# Interface variants of a nanobody against a DUF493 domain-containing protein

The starting design is a 118-residue nanobody modelled against a DUF493 domain-containing protein from Verrucomicrobiota. Its CDRs meet a target strand, while framework residues rest against a helix near the target's N-terminus.

Target sequence: MRELNQDELDQLFPAECHFKVICKDREGMEKDLNQSLEDIGLTGIVFQPRGRSAKGTYITFDLSMVVESHERMRAMDEAIRAVEGVRMLL

Starting nanobody sequence: EVQLVESGGGLVQAGGSLRLSCAASGFTVGFYSLGWYRQAPGKQRVVVASIYSDGGTKYPDSVKGRFTISRDNAKNTVYLQMNSLKPEDTAVYYCAKITAGFRVTVHWGQGTQVTVSS

Predicted structure:
């Protein structure tokens, strides 16, 4: 099965998306993640903290929401990756 | 192995109704988002109904009020009730399991033909 091209991906949306972000456990991390989405026009969206690594170095945040377009999902990816302390997007 | 098998398609006159079924195996339908998509000849495959893990549903304006997606978790089956059918609804209808996040994975069924005649 070949990968979907851009037009095919666009036709899948709106879609329920599940985002998991692994970050440094620093003061302001949750606030900065939420602000990154507000900066691209997604208000009222709140990441949910889910757990810390055994040594307390990292924290995981989850977000599940219906996303209206593939373009919007890519904008979210870019905004989140730019936040200081983001280590991995799953 | 994830499998989705659509059934219930056929020929129907305009104004009629059909109920499509999507029997799923290899996963539990209640834990994932599923959707019905359709593809008319020469056109892109487009969504006509979505059901999300929390039970929420969404429809494009072209079918809103006429189509209803539902699921029966005990039978591991998703349905599409199509009422007030129009010739424009003629297409192959596909059931799909959507796993989306920073990456998108779709499992498609093989499709069932719906033909609406005047």

Residues are numbered sequentially along each chain, not by an antibody scheme. The nanobody's Ser33, Tyr52 and Ser53 gather around target Glu16, and its CDR3 pairs with the same strand and sets Phe102 in a largely hydrophobic site. Nanobody Tyr37, Val106 and Trp108 cover target Leu12 on the helix. All structures and outcomes are computed, with each variant judged by scoring a predicted interface and none by experiment.

1. Editing Phe102 to Leu in CDR3 lowers predicted affinity relative to the starting design. The phenyl ring lies against target Phe19, Val21, Asp77, Ile80, Leu89 and Leu90, between strands and a helix. Leucine is hydrophobic but may be too small to span this site, although the variant cannot be placed reliably enough to confirm that.

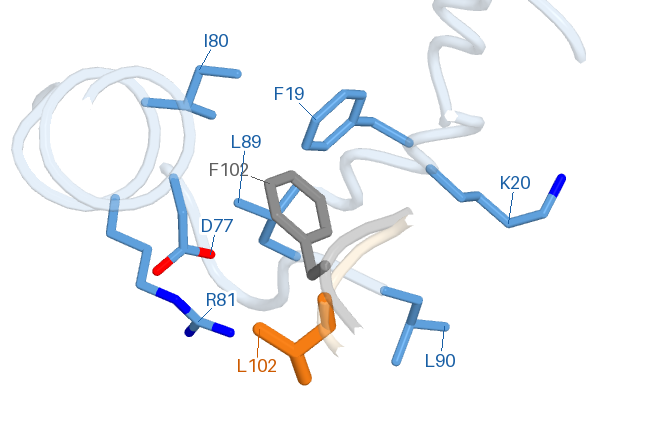
Phe102 to Leu, with the old side chain gray, the new one orange, and target residues including Phe19, Ile80 and Leu89 blue. Throughout, dashed lines are the polar contacts of just the one model drawn; some don't hold up in repeat predictions, and the text doesn't count them.

2. The variant combining Ser53 to Lys, Val104 to Tyr and Val106 to Ile underperforms in silico. In the running best, CDR2's Ser53 hydrogen-bonds to target Glu16, and the CDR3 valines touch target Leu9 and Leu12, respectively. Every replacement is larger, so crowding is plausible, but the new binding mode is uncertain and no single edit can be blamed.

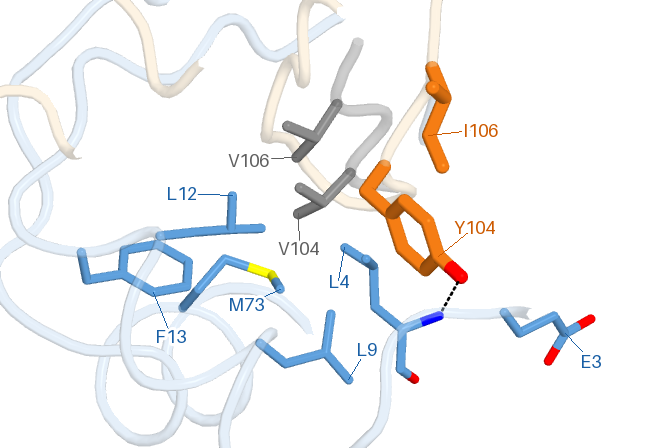
Val104 to Tyr and Val106 to Ile, near target Leu4, Leu9, Leu12 and Phe13.

3. With Tyr52 to Lys, Gly101 to Met and Val106 to Phe, the design is inferior by the score. Tyr52 in CDR2 rests against target Glu16 and Val66, Gly101 in CDR3 grazes the target strand, and Val106 meets target Leu12. Losing the ring at 52 or adding bulk to CDR3 could each disturb the fit, and the new contacts are unresolved.

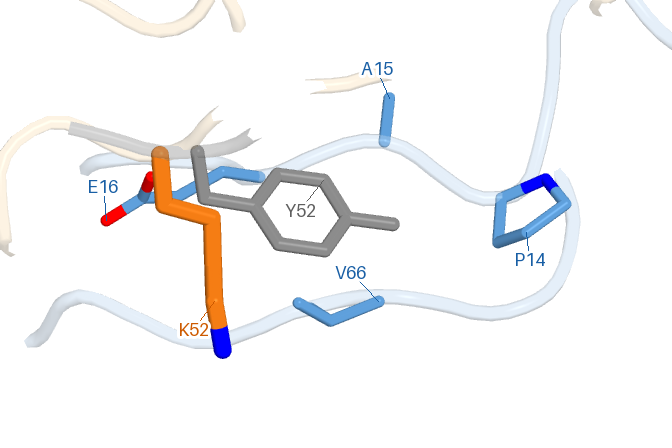
Tyr52 to Lys, beside target Pro14, Ala15, Glu16 and Val66.

4. Together, Tyr52 to Glu, Ala100 to Trp and Phe102 to Trp give lower predicted affinity. Ala100 in CDR3 touches target Cys17 and shares a backbone hydrogen bond with target His18. An indole there might obstruct this pairing, and a carboxylate at 52 might repel target Glu16. Without a dependable model, neither effect can be separated from that of the larger ring at 102.

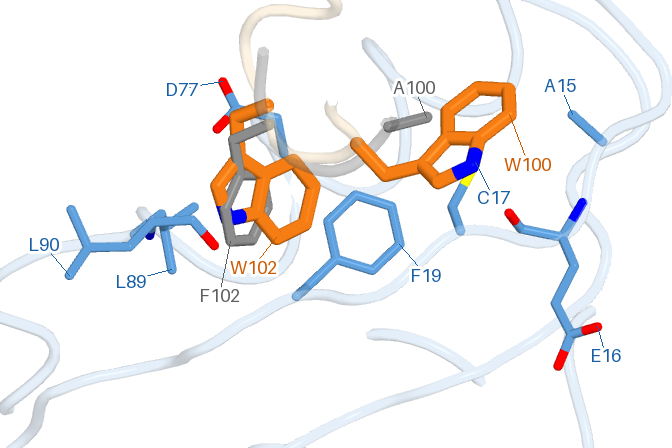
Phe102 to Trp and Ala100 to Trp, with target Cys17, Phe19, Asp77 and Leu89.

5. Phe102 to Met, on its own, underperforms the running best in silico. A flexible thioether replaces the flat ring that sits among target Phe19, Ile80 and Leu89. Its placement is uncertain, but alongside the leucine result it suggests that hydrophobicity alone does not satisfy this site.

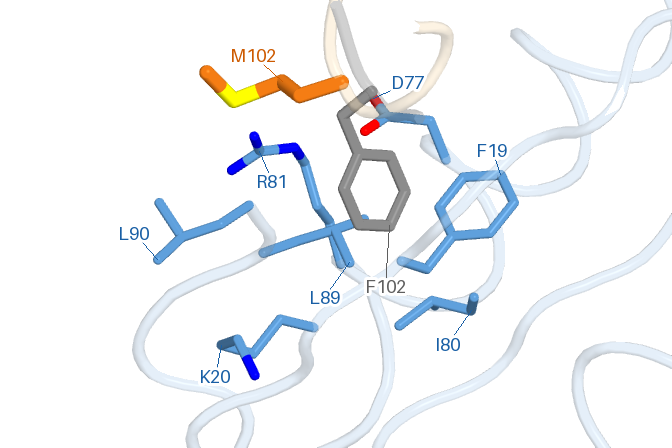
Phe102 to Met, among target Phe19, Asp77, Ile80, Leu89 and Leu90.

6. When the edit is Val106 to Asn, predicted affinity is lower. Valine offers a nonpolar surface to target Leu12, whereas an amide would probably give up water there without finding a hydrogen-bond partner. The variant has no well-defined binding mode, and the starting design remains the running best.

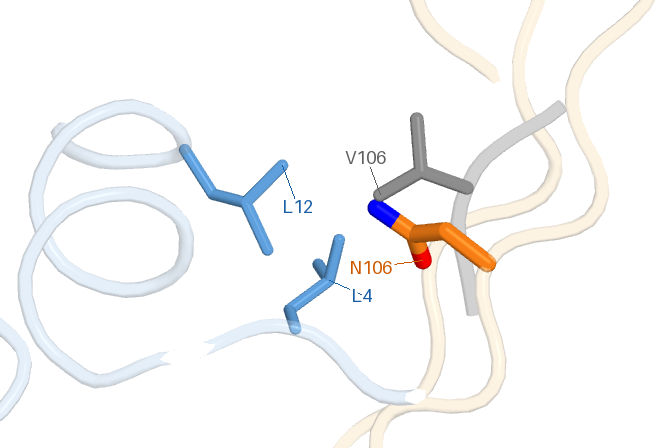
Val106 to Asn, next to target Leu4 and Leu12.

7. Phe102 to Trp alone is superior by the score and is carried forward. The indole retains target Phe19, Asp77, Ile80, Leu89 and Leu90, exchanges Val21 for Met76, and hydrogen-bonds to the backbone of target Lys20. Its broader ring and NH donor probably explain the gain, which comes despite nanobody Tyr52 losing touch with target Val66. The loss in variant 4 therefore appears to involve the accompanying edits.

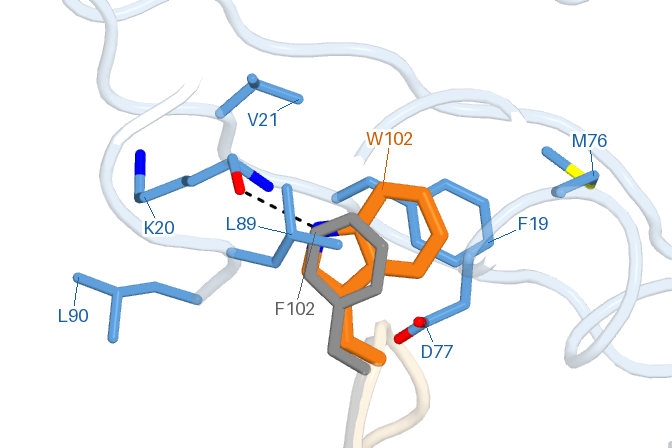
Phe102 to Trp, among target Phe19, Lys20, Val21, Met76 and Leu89.

8. Applied to this running best, Ala100 to Val, Trp102 to Met and His107 to Trp make predicted affinity much lower. These CDR3 edits remove the indole and its bond to target Lys20, add branching beside target Cys17, and enlarge the residue touching target Met1. Methionine at 102 is already unfavorable in variant 5, but the poorly defined complex leaves each edit's share unknown.

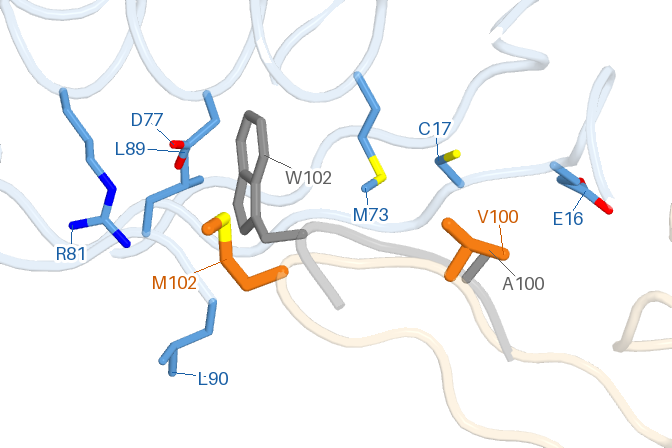
Trp102 to Met and Ala100 to Val, with target Cys17, Met73, Asp77 and Leu89.

9. Tyr52 to His is far inferior by the score. In the running best, the tyrosine lies against target Glu16, and the smaller, more polar imidazole may cover that strand less well. The variant has no reliable placement, and this modest contact does not fully explain so large a loss.

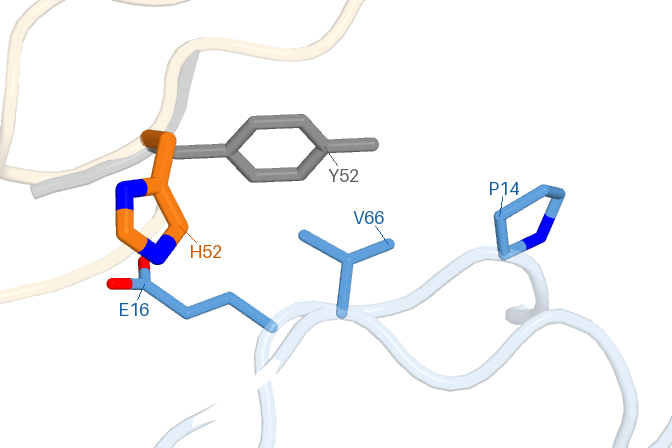
Tyr52 to His, with the variant overlaid on the earlier design's pose, near target Pro14, Glu16 and Val66.

10. A variant carrying Tyr52 to Phe, Ala100 to Thr and Trp102 to Phe underperforms by a wide margin in silico. Returning to phenylalanine at 102 forfeits the donor for the backbone of target Lys20. The missing hydroxyl at 52 and a branched side chain beside target Cys17 may add to the cost, though the new contacts cannot be assigned.

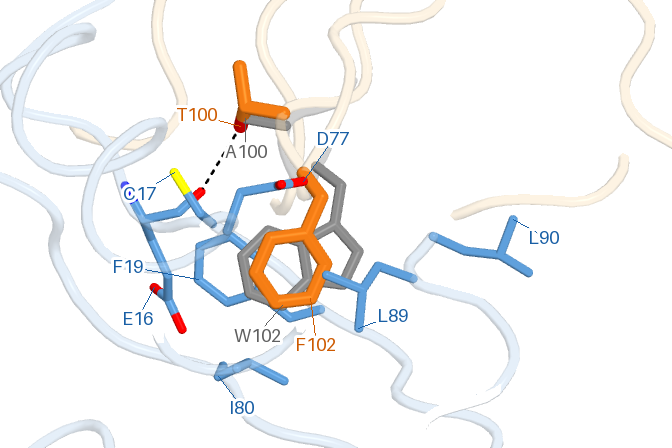
Trp102 to Phe and Ala100 to Thr, with target Cys17, Phe19, Ile80 and Leu90.

11. After Gly101 to Ile, predicted affinity is far lower. The glycine only skims target Cys17, His18, Phe19 and Met73, but both its neighbors hydrogen-bond to the target backbone. A branched side chain probably lacks room here or restricts the loop's shape, consistent with the lack of a settled binding mode.

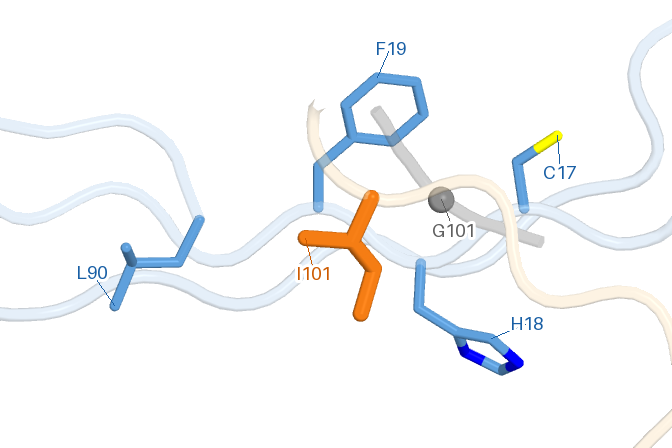
Gly101 to Ile, beside target Cys17, His18, Phe19 and Leu90.

12. Val106 to Trp leaves the design greatly inferior by the score. The valine touches target Leu4 and Leu12 in the running best, while the tryptophan variant cannot be positioned with confidence. Taken with the asparagine result, this suggests a patch suited to a side chain both nonpolar and compact.

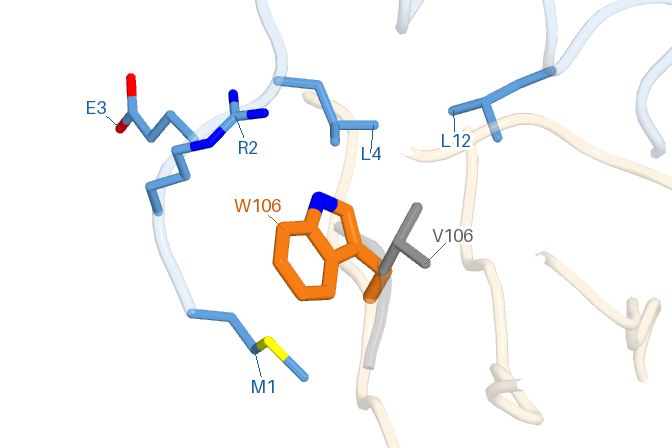
Val106 to Trp, near target Met1, Arg2, Glu3, Leu4 and Leu12.

13. The combination of Ser33 to Thr, Tyr52 to Leu and Val104 to Tyr strongly underperforms in silico. Beforehand, Ser33 in CDR1 hydrogen-bonds to target Glu16, Tyr52 leans on that glutamate, and Val104 meets target Leu9. The arrangement afterward is unclear. Tyrosine at 104 also appears in variant 2, but neither variant isolates its effect.

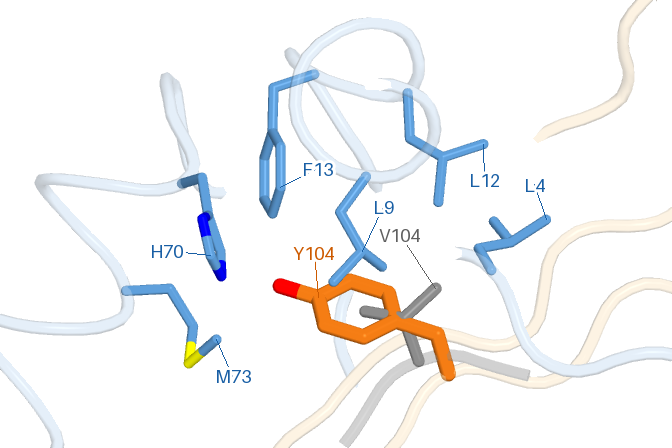
Val104 to Tyr, with target Leu9, Leu12, Phe13 and Met73.

14. Trp102 to Asp sharply lowers predicted affinity. A short carboxylate can neither replace the indole's nonpolar surface nor donate a hydrogen bond to target Lys20. Burial of its charge and repulsion from target Asp77 are likely further costs, inferred from the old contacts because the new complex is ill defined.

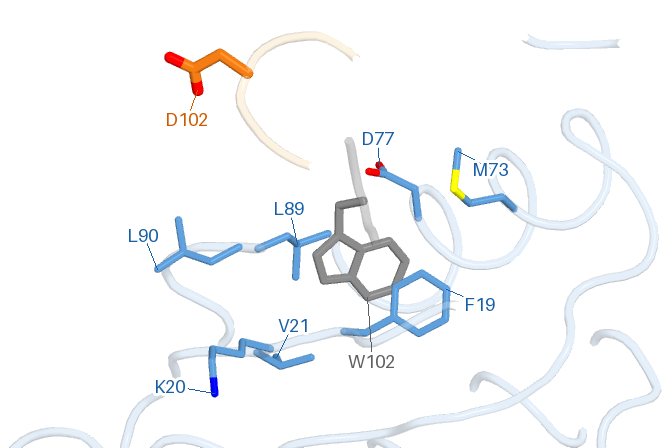
Trp102 to Asp, with the variant overlaid on the earlier design's pose, among target Phe19, Lys20, Asp77 and Leu89.

15. Lys58 to Tyr in CDR2 far outperforms the running best in silico and is kept alongside Trp102. The lysine, which forms a salt bridge with target Glu68 in the starting design, touches just target Pro14 in the running best. Tyrosine keeps that loop contact, and nanobody Tyr52 now reaches target Ala15 and Val66. Aromatic rings sit well against proline, so this pairing may seat CDR2 more snugly.

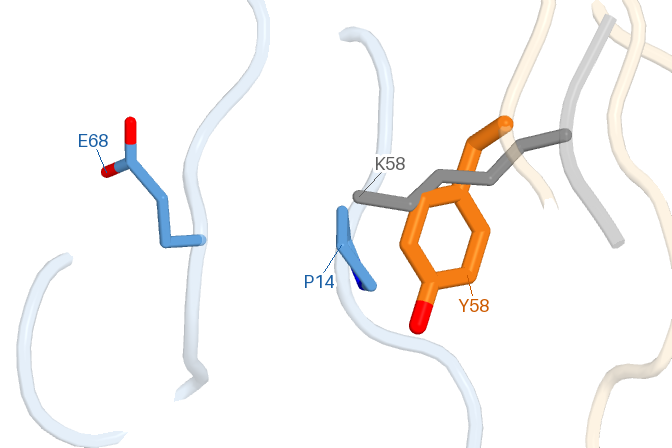
Lys58 to Tyr, with target Pro14 and Glu68.

16. With Phe31 to Asn, Ser53 to Gln and Asp54 to Ser, predicted affinity is higher, and all three edits are kept. Ser54 hydrogen-bonds to target Glu16 through both backbone and side chain, where aspartate only brushes it. Gln53 retains just its backbone bond to Glu16, and Ser33 loses its bond. Nanobody Tyr52 gains a hydrogen bond to the backbone of target Pro14, and nanobody Val104 meets target Phe13. Position 31 in CDR1 makes no consistent contact either way. Replacing a like charge with a donor beside Glu16 is a plausible cause, but no variant isolates it.

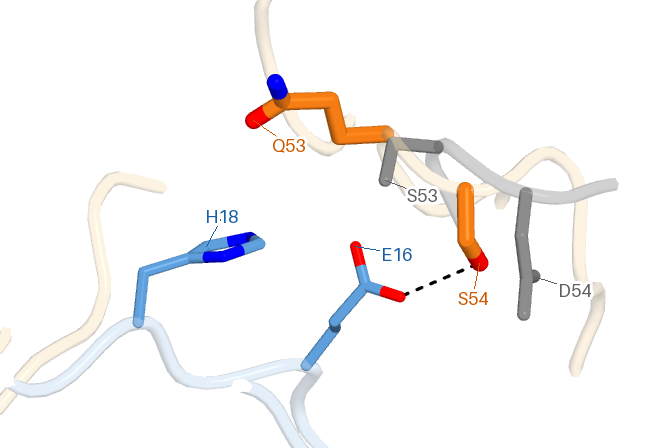
Ser53 to Gln and Asp54 to Ser, beside target Glu16 and His18.

17. Ala100 to Arg is far inferior to the running best by the score. Arginine preserves the contacts with target Cys17 and His18, reaches target Ala15 and hydrogen-bonds to the backbone of target Leu12. However, nanobody Tyr52 loses target Pro14 and Val66, and nanobody Tyr58 also parts from Pro14. The long side chain seems to gain its local contacts by displacing CDR2.

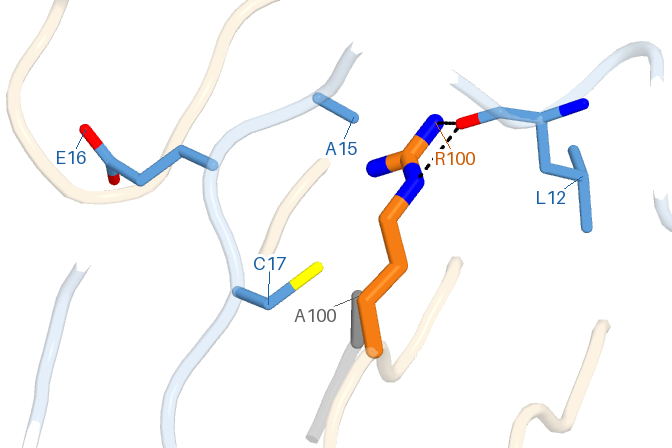
Ala100 to Arg, with target Leu12, Ala15, Glu16 and Cys17.

The best design overall is variant 16, which carries Phe31 to Asn, Ser53 to Gln, Asp54 to Ser, Lys58 to Tyr and Phe102 to Trp. Its interface is confidently modelled, and its predicted affinity is far higher than that of the start.

Final nanobody sequence: EVQLVESGGGLVQAGGSLRLSCAASGFTVGNYSLGWYRQAPGKQRVVVASIYQSGGTYYPDSVKGRFTISRDNAKNTVYLQMNSLKPEDTAVYYCAKITAGWRVTVHWGQGTQVTVSS

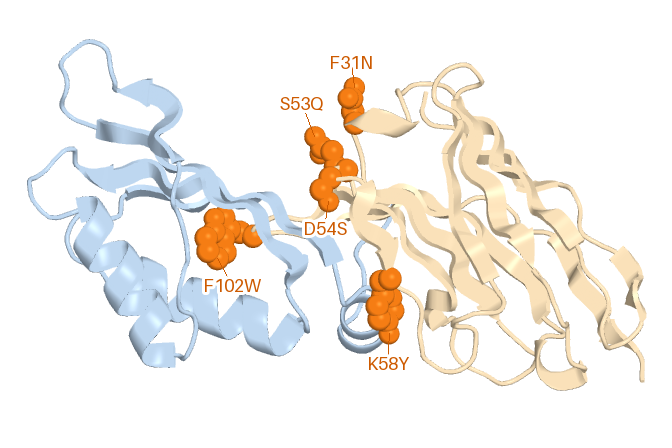
The whole final complex, with the target pale blue, the nanobody pale orange and side chains that differ from the start as orange spheres.

Against this target, the predictions favor a binder anchored by tryptophan at 102, filling the site around target Phe19, Ile80 and Leu89 while bonding to the backbone of target Lys20. Phenylalanine serves less well, and leucine, methionine and aspartate are disfavored. Nanobody Ala100 and Gly101 are best kept small where CDR3 runs along the target strand, and position 106 suits a compact hydrophobe against target Leu4 and Leu12.

In CDR2, the predictions favor tyrosines at 52 and 58, covering the target from Pro14 to Glu16, and, less certainly, a neutral donor such as serine at 54. They argue against acidic residues near target Glu16 or Asp77, against asparagine or tryptophan at 106, and against bulk beside the strand, even when it adds contacts of its own.